The starting design was a 66-residue minibinder set against a ThuA-like domain-containing protein from Bacillota. All structures and binding effects described here were computed, and none was measured at the bench.

Target sequence: MIGGFYLYDTKSEDYQIKIVNKNNVVTKEQNDFIIHSEKYFLQSDPTNDVLAFGNFSGIDMPIAWTRNYGQGRVFYTALAHTVEELFSEESLEMILNGIDWCAEKII

Starting design: HRLRQRIARRRVRRVLRELRGVPPNVIVSVEIEFDDDPDNPTATVSVDLRDDDGNIHRIIRTVPLQ

In silico complex, binder last:
């Protein structure tokens, strides 16, 4: 279970990604950045450890999180919506750090 | 343990790179789920894609972490 629920999305535009939860290893060294991408609207489970919000004209939408599920760990993002966006510097950094977080807990 | 992180980064990144080989769709989300089985640790990458008709398709790939 990914801990969230996709509702809908709107056209691409510029918006700020706000990095939160600097105590989490995924985001502790990452800064806020601007992305040009579709705006995704989600419902995030309150038990998720939210890592980032998309600021849609002053409304903060959770768009990346970690959670534990059973004996597994989950990293989820709706940050990037094309293959090119997925491999942009900031998106890829967050994804790779999320992988590190998940793999660290396997011990 | 850093070895498992390096394996996971490499193998998951390769899965994500393979998305260039599928029809051009809009990525909805990327989920990475780690299975903590001490005999067979794995990462499962799930990518939801939306096609031109609005239908959601899921690509799922599981890679070993050892």
């Amino acid at each position: 279970m990914i801990g969230g629920f996709y509702l809908y999305d709107t056209k691409s535009e510029d918006y700020q990604i706000k990095i939160v939860n600097k105590n989490n290893v995924v985001t502790k060294e990452q800064n806020d950045f601007i992305i040009h991408s579709e705006k995704y609207f989600l419902q995030s489970d309150p038990t998720n450890d939210v890592l980032a919000f998309g600021n849609f004209s002053g409304i903060d939408m959770p768009i990346a999180w970690t959670r534990n599920y059973g004996q597994g760990r989950v990293f989820y993002t709706a940050l990037a919506h094309t293959v090119e966006e997925l491999f942009s510097e900031e998106s890829l950094e967050m994804i790779l750090n999320g992988i590190d977080w998940c793999a660290e807990k396997i011990i | 343990h850093r070895l498992r992180q390096r394996i996971a980064r490499r193998r998951v990144r390769r899965v994500l790179r393979e998305l260039r080989g599928v029809p051009p769709n809009v990525i909805v989300s990327v989920e990475i789920e780690f299975d903590d089985d001490p005999d067979n640790p794995t990462a499962t990458v799930s990518v939801d894609l939306r096609d031109d008709d609005g239908n959601i398709h899921r690509i799922i790939r599981t890679v070993p972490l050892q």

The binder's first strand lay along the target, with Ile27, Val30, Ile32 and Phe34 making backbone hydrogen bonds to target His81, Thr77, Phe75 and Arg73, respectively. Its first helix covered a helical surface that included target Phe87, Leu96, Ile99 and Asp100. From the second strand, binder Arg50 reached target Asp9 and Glu38.

## Round 1: Phe34→Leu

In the binder's first strand, Phe34 rested against target Ile99, Cys102, Ala103 and Ile106. With leucine there, the design ranked about the same, and the start remained the running best. Leucine kept the backbone bond and touched Cys102 and Ala103, suggesting that the ring's extra reach was dispensable.

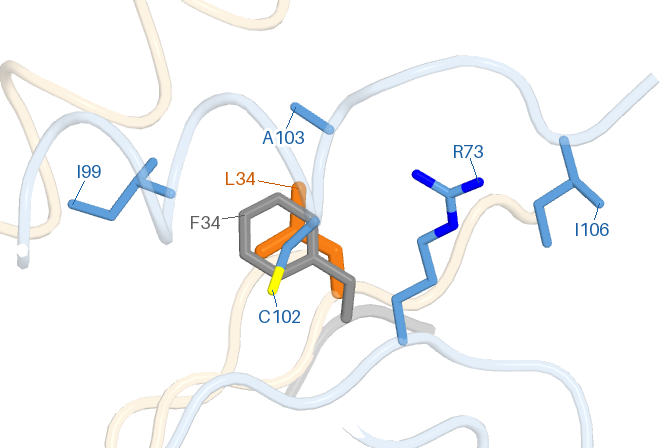
Phe34→Leu near target Arg73, Ile99, Cys102 and Ala103, with the old side chain gray, the new one orange and target residues blue. Dashes in these pictures mark polar contacts in a single prediction; the text follows the consensus of the predictions, so the two can differ.

## Round 2: His1→Arg/Gln5→Glu

Binder His1 had no steady partner, while Gln5, in the helix, hydrogen-bonded to the backbone of target Asp100 and leaned on Asp100 and Ala103. The pair ranked worse. Arg1 found no partner either, and Glu5 lost the hydrogen bond while bringing a negative charge near Asp100. Repulsion between the acids probably contributed.

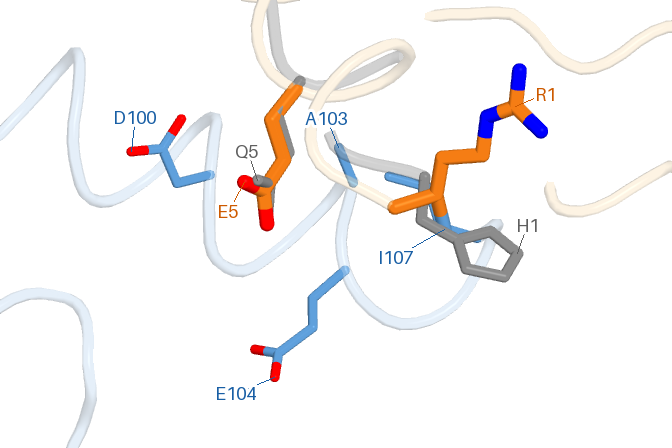
His1→Arg/Gln5→Glu with target Asp100, Ala103 and Glu104.

## Round 3: Glu31→Lys/Arg50→Pro

The binder's Glu31 lay over target Ile2, Val74 and Tyr76, and its Arg50 made salt bridges to target Asp9 and Glu38 and a hydrogen bond to Tyr40. Computed binding went down sharply, and the binder could no longer be placed reliably. Proline cannot form salt bridges and suits strands poorly, though the charge reversal at 31 may also have hurt.

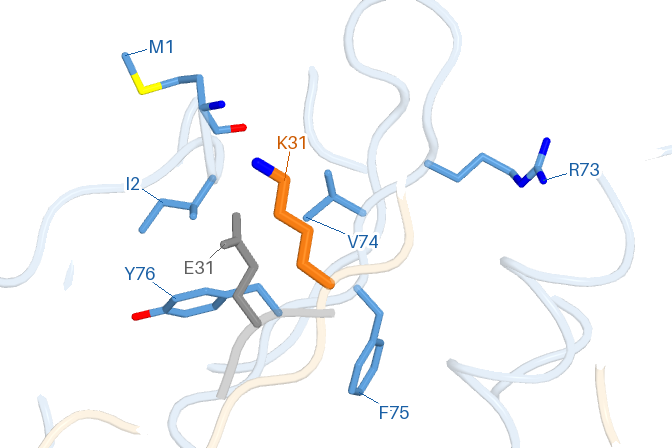
Glu31→Lys, laid onto the earlier pose, with target Ile2, Val74 and Tyr76.

## Round 4: Arg2→Thr

Arg2, in the loop before the binder's helix, had no lasting contact with the target. The mutant ranked higher and became the running best. Thr2 made no steady contact either, but neighbouring His1 gained a hydrogen bond to target Asp100. Threonine often caps the start of a helix, so it may have helped position this end.

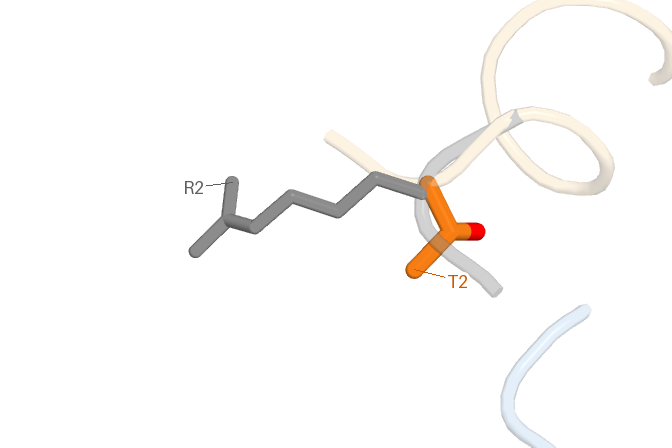
Arg2→Thr, with no target residue close enough to draw.

## Round 5: Leu16→Ile/Glu31→Gln

In the running best, helix residue Leu16 touched target Phe87, and Glu31 touched target Ile2 and Val74. The modelled interface deteriorated with these mutations. Both positions kept their partners, and Ile16 added target Leu86. Elsewhere, binder Ser29 gained target Ala78 and binder Phe34 lost target Ile99. These shifts did not clearly explain the decline.

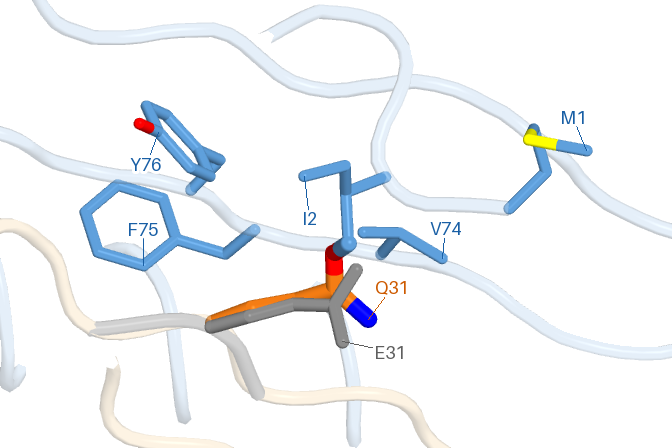
Glu31→Gln beside target Ile2, Val74 and Tyr76.

## Round 6: Gln5→Asn/Phe34→Trp

This round shortened binder Gln5, which held the backbone of target Asp100, and enlarged Phe34, which met target Ile99, Cys102 and Ala103. The design ranked lower. Asn5 still bonded to Asp100 but lost Ala103, and Trp34 lost Ile99. Shorter reach or excess bulk may have outweighed gains elsewhere, including a salt bridge from binder Asp36 to target Lys105.

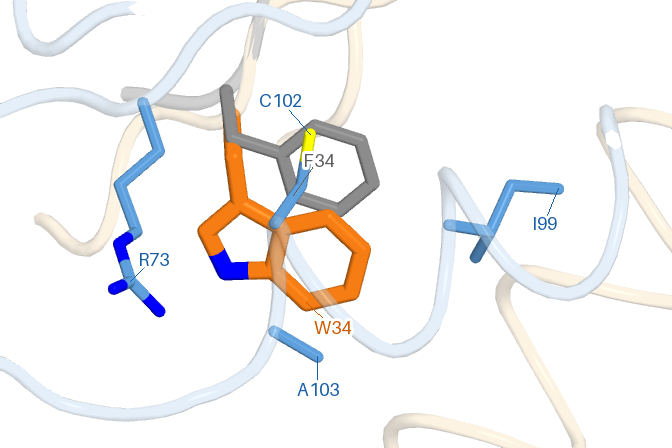
Phe34→Trp among target Arg73, Ile99, Cys102 and Ala103.

## Round 7: Val30→Asn

Midway along the binder's first strand, Val30 paired with the backbone of target Thr77 and touched Leu86. Asparagine was predicted to destabilize the complex severely, leaving the binding geometry uncertain. A polar amide was probably costly to bury beside leucine, and asparagine also favors strands less than valine does.

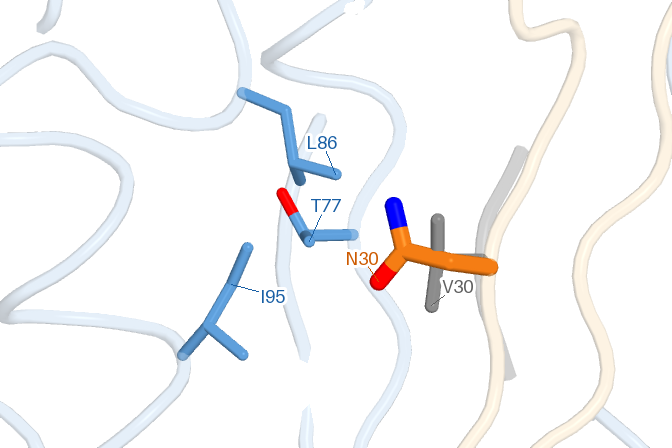
Val30→Asn with target Thr77, Leu86 and Ile95.

## Round 8: Gln5→Phe/Asn25→His

Binder Gln5 engaged target Asp100 and Ala103, whereas Asn25, in a loop, only grazed target His81. This variant ranked far worse. His25 remained peripheral, and Phe5 lay against target Ala103 and Glu104. The hydrogen bonds from binder positions 1 and 5 to Asp100 disappeared, a plausible source of the damage.

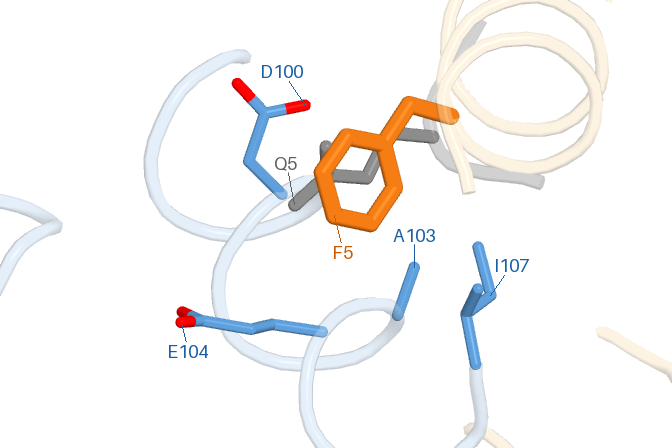
Gln5→Phe near target Asp100, Ala103 and Glu104.

## Round 9: Phe34→Tyr

This mutation added a hydroxyl to the binder ring that sat against target Ile99, Cys102 and Ala103. Computed binding fell steeply. Tyr34 kept the backbone bond and lost Ile99, but leucine had lost that contact without penalty. More likely, the site had no room or hydrogen-bond partner for the hydroxyl.

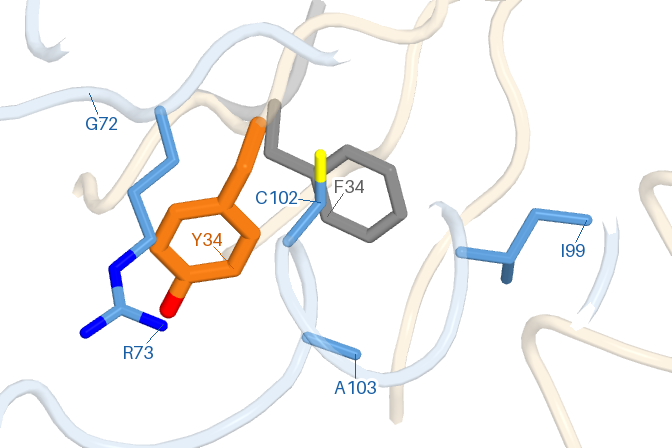
Phe34→Tyr among target Gly72, Arg73, Ile99, Cys102 and Ala103.

## Round 10: Gln5→Tyr/Arg17→Leu

Both mutations fell in the binder's helix, where Gln5 bonded to target Asp100 and Arg17 rested on target Phe87. Together they ranked lower than the running best. Leu17 kept Phe87, but Tyr5 touched only target Ala103, and binder His1 let go of Asp100. Again, a ring seemed a poor trade for hydrogen bonds.

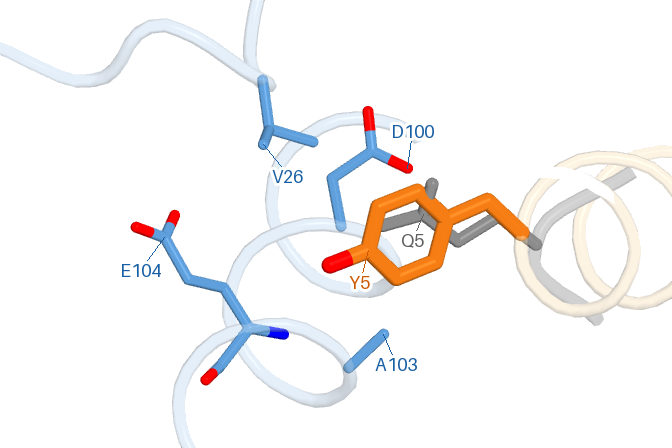
Gln5→Tyr near target Asp100, Ala103 and Glu104.

## Round 11: Ser29→Asp/Asp36→His

On the binder's strand, Ser29 touched target Tyr76, and in the following loop, Asp36 brushed target Gln71 and Lys105. The modelled interface improved, and both mutations joined Thr2 in the running best. Asp29 hydrogen-bonded to target Tyr76 and touched Ala78, while His36 bonded to the backbone of target Cys102 and met Ala103. Either new bond could have helped, and the gain came despite binder Phe34 losing target Ile99.

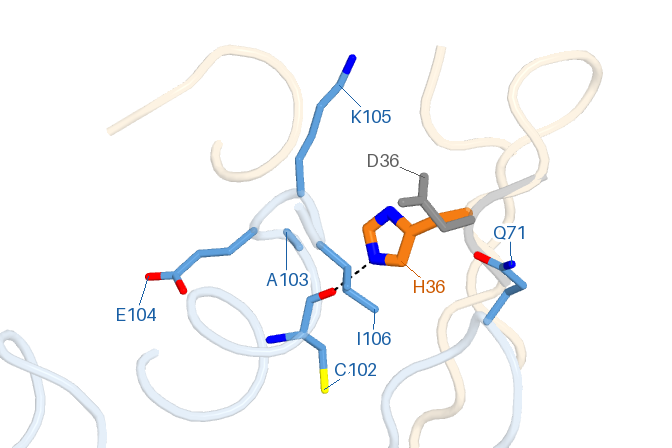
Asp36→His with target Gln71, Cys102, Ala103 and Lys105.

## Round 12: Ala8→Asp/Val30→Ile

Binder Ala8 skimmed target Ile99 and Ala103 from the helix, and Val30 paired with target Thr77. The double mutant ranked far lower, with no dependable bound arrangement. Aspartate may have put a charge against a nonpolar surface, or the larger isoleucine may have crowded the strand pairing.

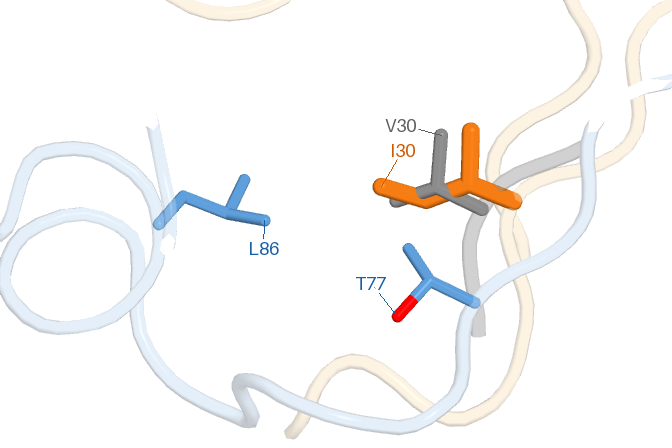
Val30→Ile, laid onto the earlier pose, with target Thr77 and Leu86.

## Round 13: Val28→Leu/Phe34→Ile

Along the binder's strand, Val28 contacted target Tyr6 and Tyr40, and Phe34 contacted target Cys102 and Ala103. Computed binding was essentially unchanged, so neither mutation was kept. Both new side chains retained those partners, although binder Arg50 lost its bond to Tyr40. These sites appeared to accept some variety in hydrophobic shape.

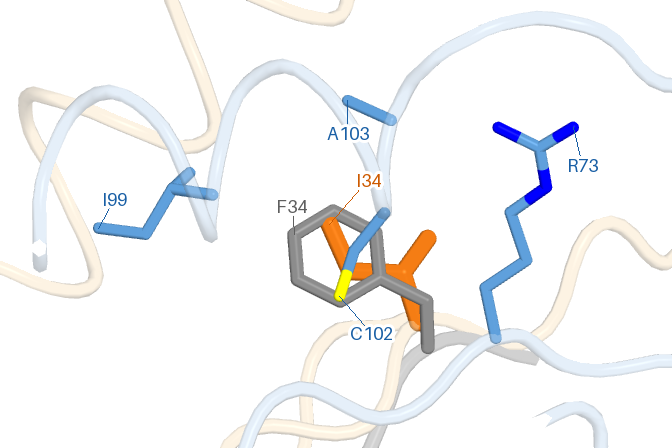
Phe34→Ile among target Arg73, Ile99, Cys102 and Ala103.

## Round 14: Ile32→Pro

Binder Ile32 paired with the backbone of target Phe75 and set its side chain against Ile99. With proline, the modelled interface deteriorated drastically, and no trustworthy placement emerged. Proline lacks the backbone NH used in strand pairing, so it probably disrupted the shared sheet.

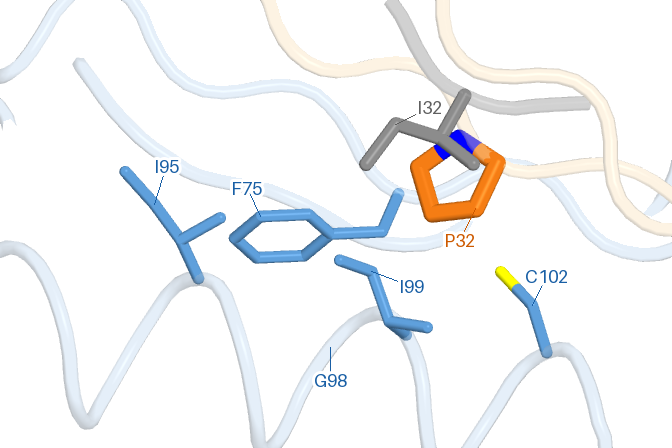
Ile32→Pro with target Phe75, Ile95 and Ile99.

## Round 15: His1→Tyr/Glu31→Gln

The binder's His1 hydrogen-bonded to target Asp100, and its Glu31 touched target Val74. Replacing both was predicted to destabilize the complex. Tyr1 touched Asp100 without bonding to it, while Gln31 added target Ile2 and binder Phe34 regained target Ile99. The lost bond was a plausible cause, but Gln31 had now appeared in two lower-ranked pairs and could not be cleared.

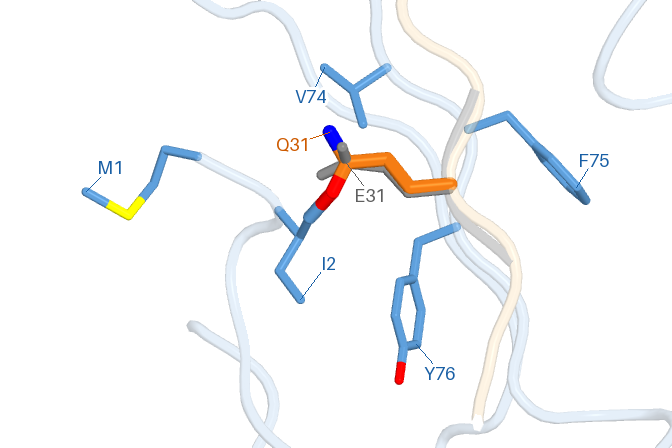
Glu31→Gln with target Ile2, Val74 and Tyr76.

## Round 16: Val12→His/Arg20→Lys

From the binder's helix, Val12 met target Ile99 and Arg20 met target Val83. The result ranked much worse, and its position on the target was unresolved. Since lysine preserved the charge at 20, the likelier problem was a bulky, polar histidine at a hydrophobic contact, though neither mutation was tested alone.

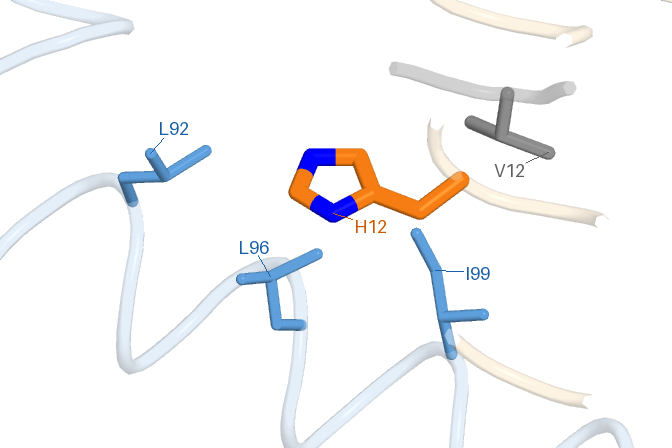
Val12→His, laid onto the earlier pose, with target Leu92, Leu96 and Ile99.

## Round 17: Arg13→Met/Glu31→Leu

Binder Arg13, in the helix, lay against target Phe87, and Glu31, in the strand, against target Val74. Computed binding went up, making this the running best. Met13 reached target Phe87, Leu92 and Leu96, and Leu31 covered target Ile2, Val74 and Tyr76. Nonpolar side chains probably suited these greasy patches better than charges, though their shares of the gain were not separable. Meanwhile, binder Leu16 lost target Phe87 and binder Arg20 lost target Val83.

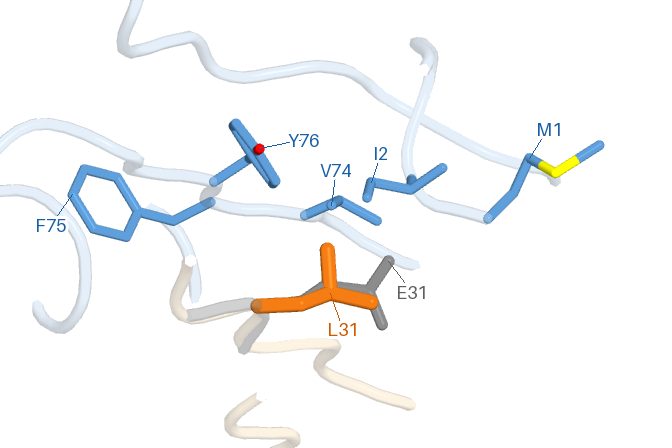
Glu31→Leu beside target Ile2, Val74 and Tyr76.

## Round 18: Val26→Gln

Early in the binder's first strand, Val26 made only glancing contact with target Glu38, Tyr40 and His81. Glutamine ranked about level and was not carried forward. It hydrogen-bonded to Glu38, while binder Arg50 lost its salt bridge to that residue and gained a bond to target Tyr6. The exchanges may have cancelled out.

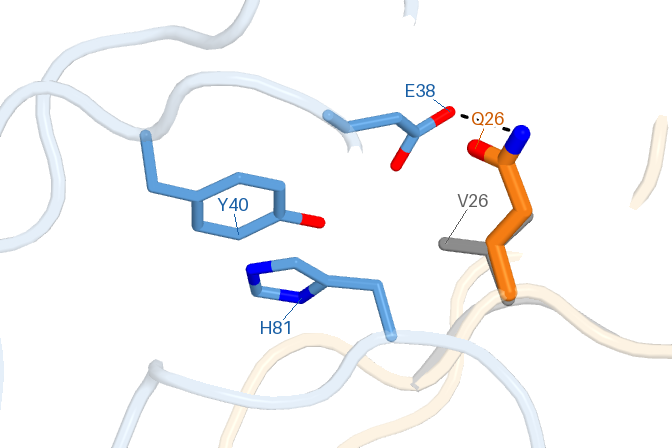
Val26→Gln with target Glu38, Tyr40 and His81.

## The overall best design

The design from round 17 ranked far better than the start. It carried Arg2→Thr/Arg13→Met/Ser29→Asp/Glu31→Leu/Asp36→His.

Final design: HTLRQRIARRRVMRVLRELRGVPPNVIVDVLIEFDHDPDNPTATVSVDLRDDDGNIHRIIRTVPLQ

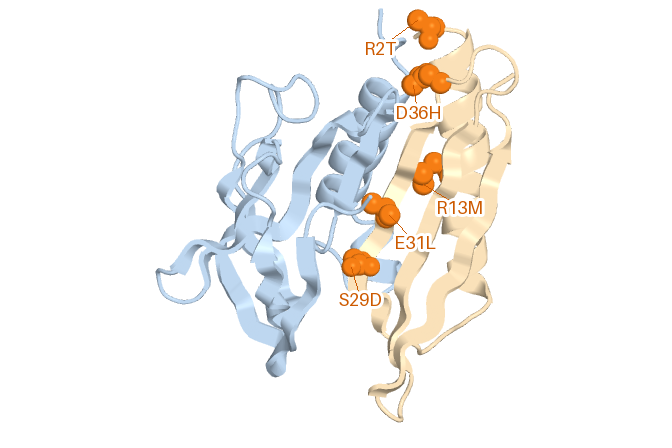
The final complex, with the target pale blue, the binder pale orange and side chains that differ from the start as orange spheres.

## What this target wants

The predictions favored a binder strand paired to the target through positions 27, 30, 32 and 34. Its side chains were largely hydrophobic: isoleucine at 27 and 32, valine or leucine at 28, valine at 30, leucine at 31, and phenylalanine, leucine or isoleucine at 34. Alongside it, the helix did best with Val12 and Met13 covering the patch formed by target Phe87, Leu92, Leu96 and Ile99.

Around that core, the predictions favored well-placed polar groups: binder His1, Gln5 and Arg9 at target Asp100, binder Asp29 at target Tyr76, binder His36 at the backbone of target Cys102 and Glu104, and binder Arg50 at target Asp9 and Glu38. Threonine at binder position 2 seemed to help indirectly.

The clearest things to avoid in the binder, each tested alone, were asparagine at 30, proline at 32 and tyrosine at 34. Paired mutations also argued, less conclusively, against replacing Gln5, putting proline at 50, and placing charged or bulky polar side chains at 8 and 12, where the helix faced the target's hydrophobic surface.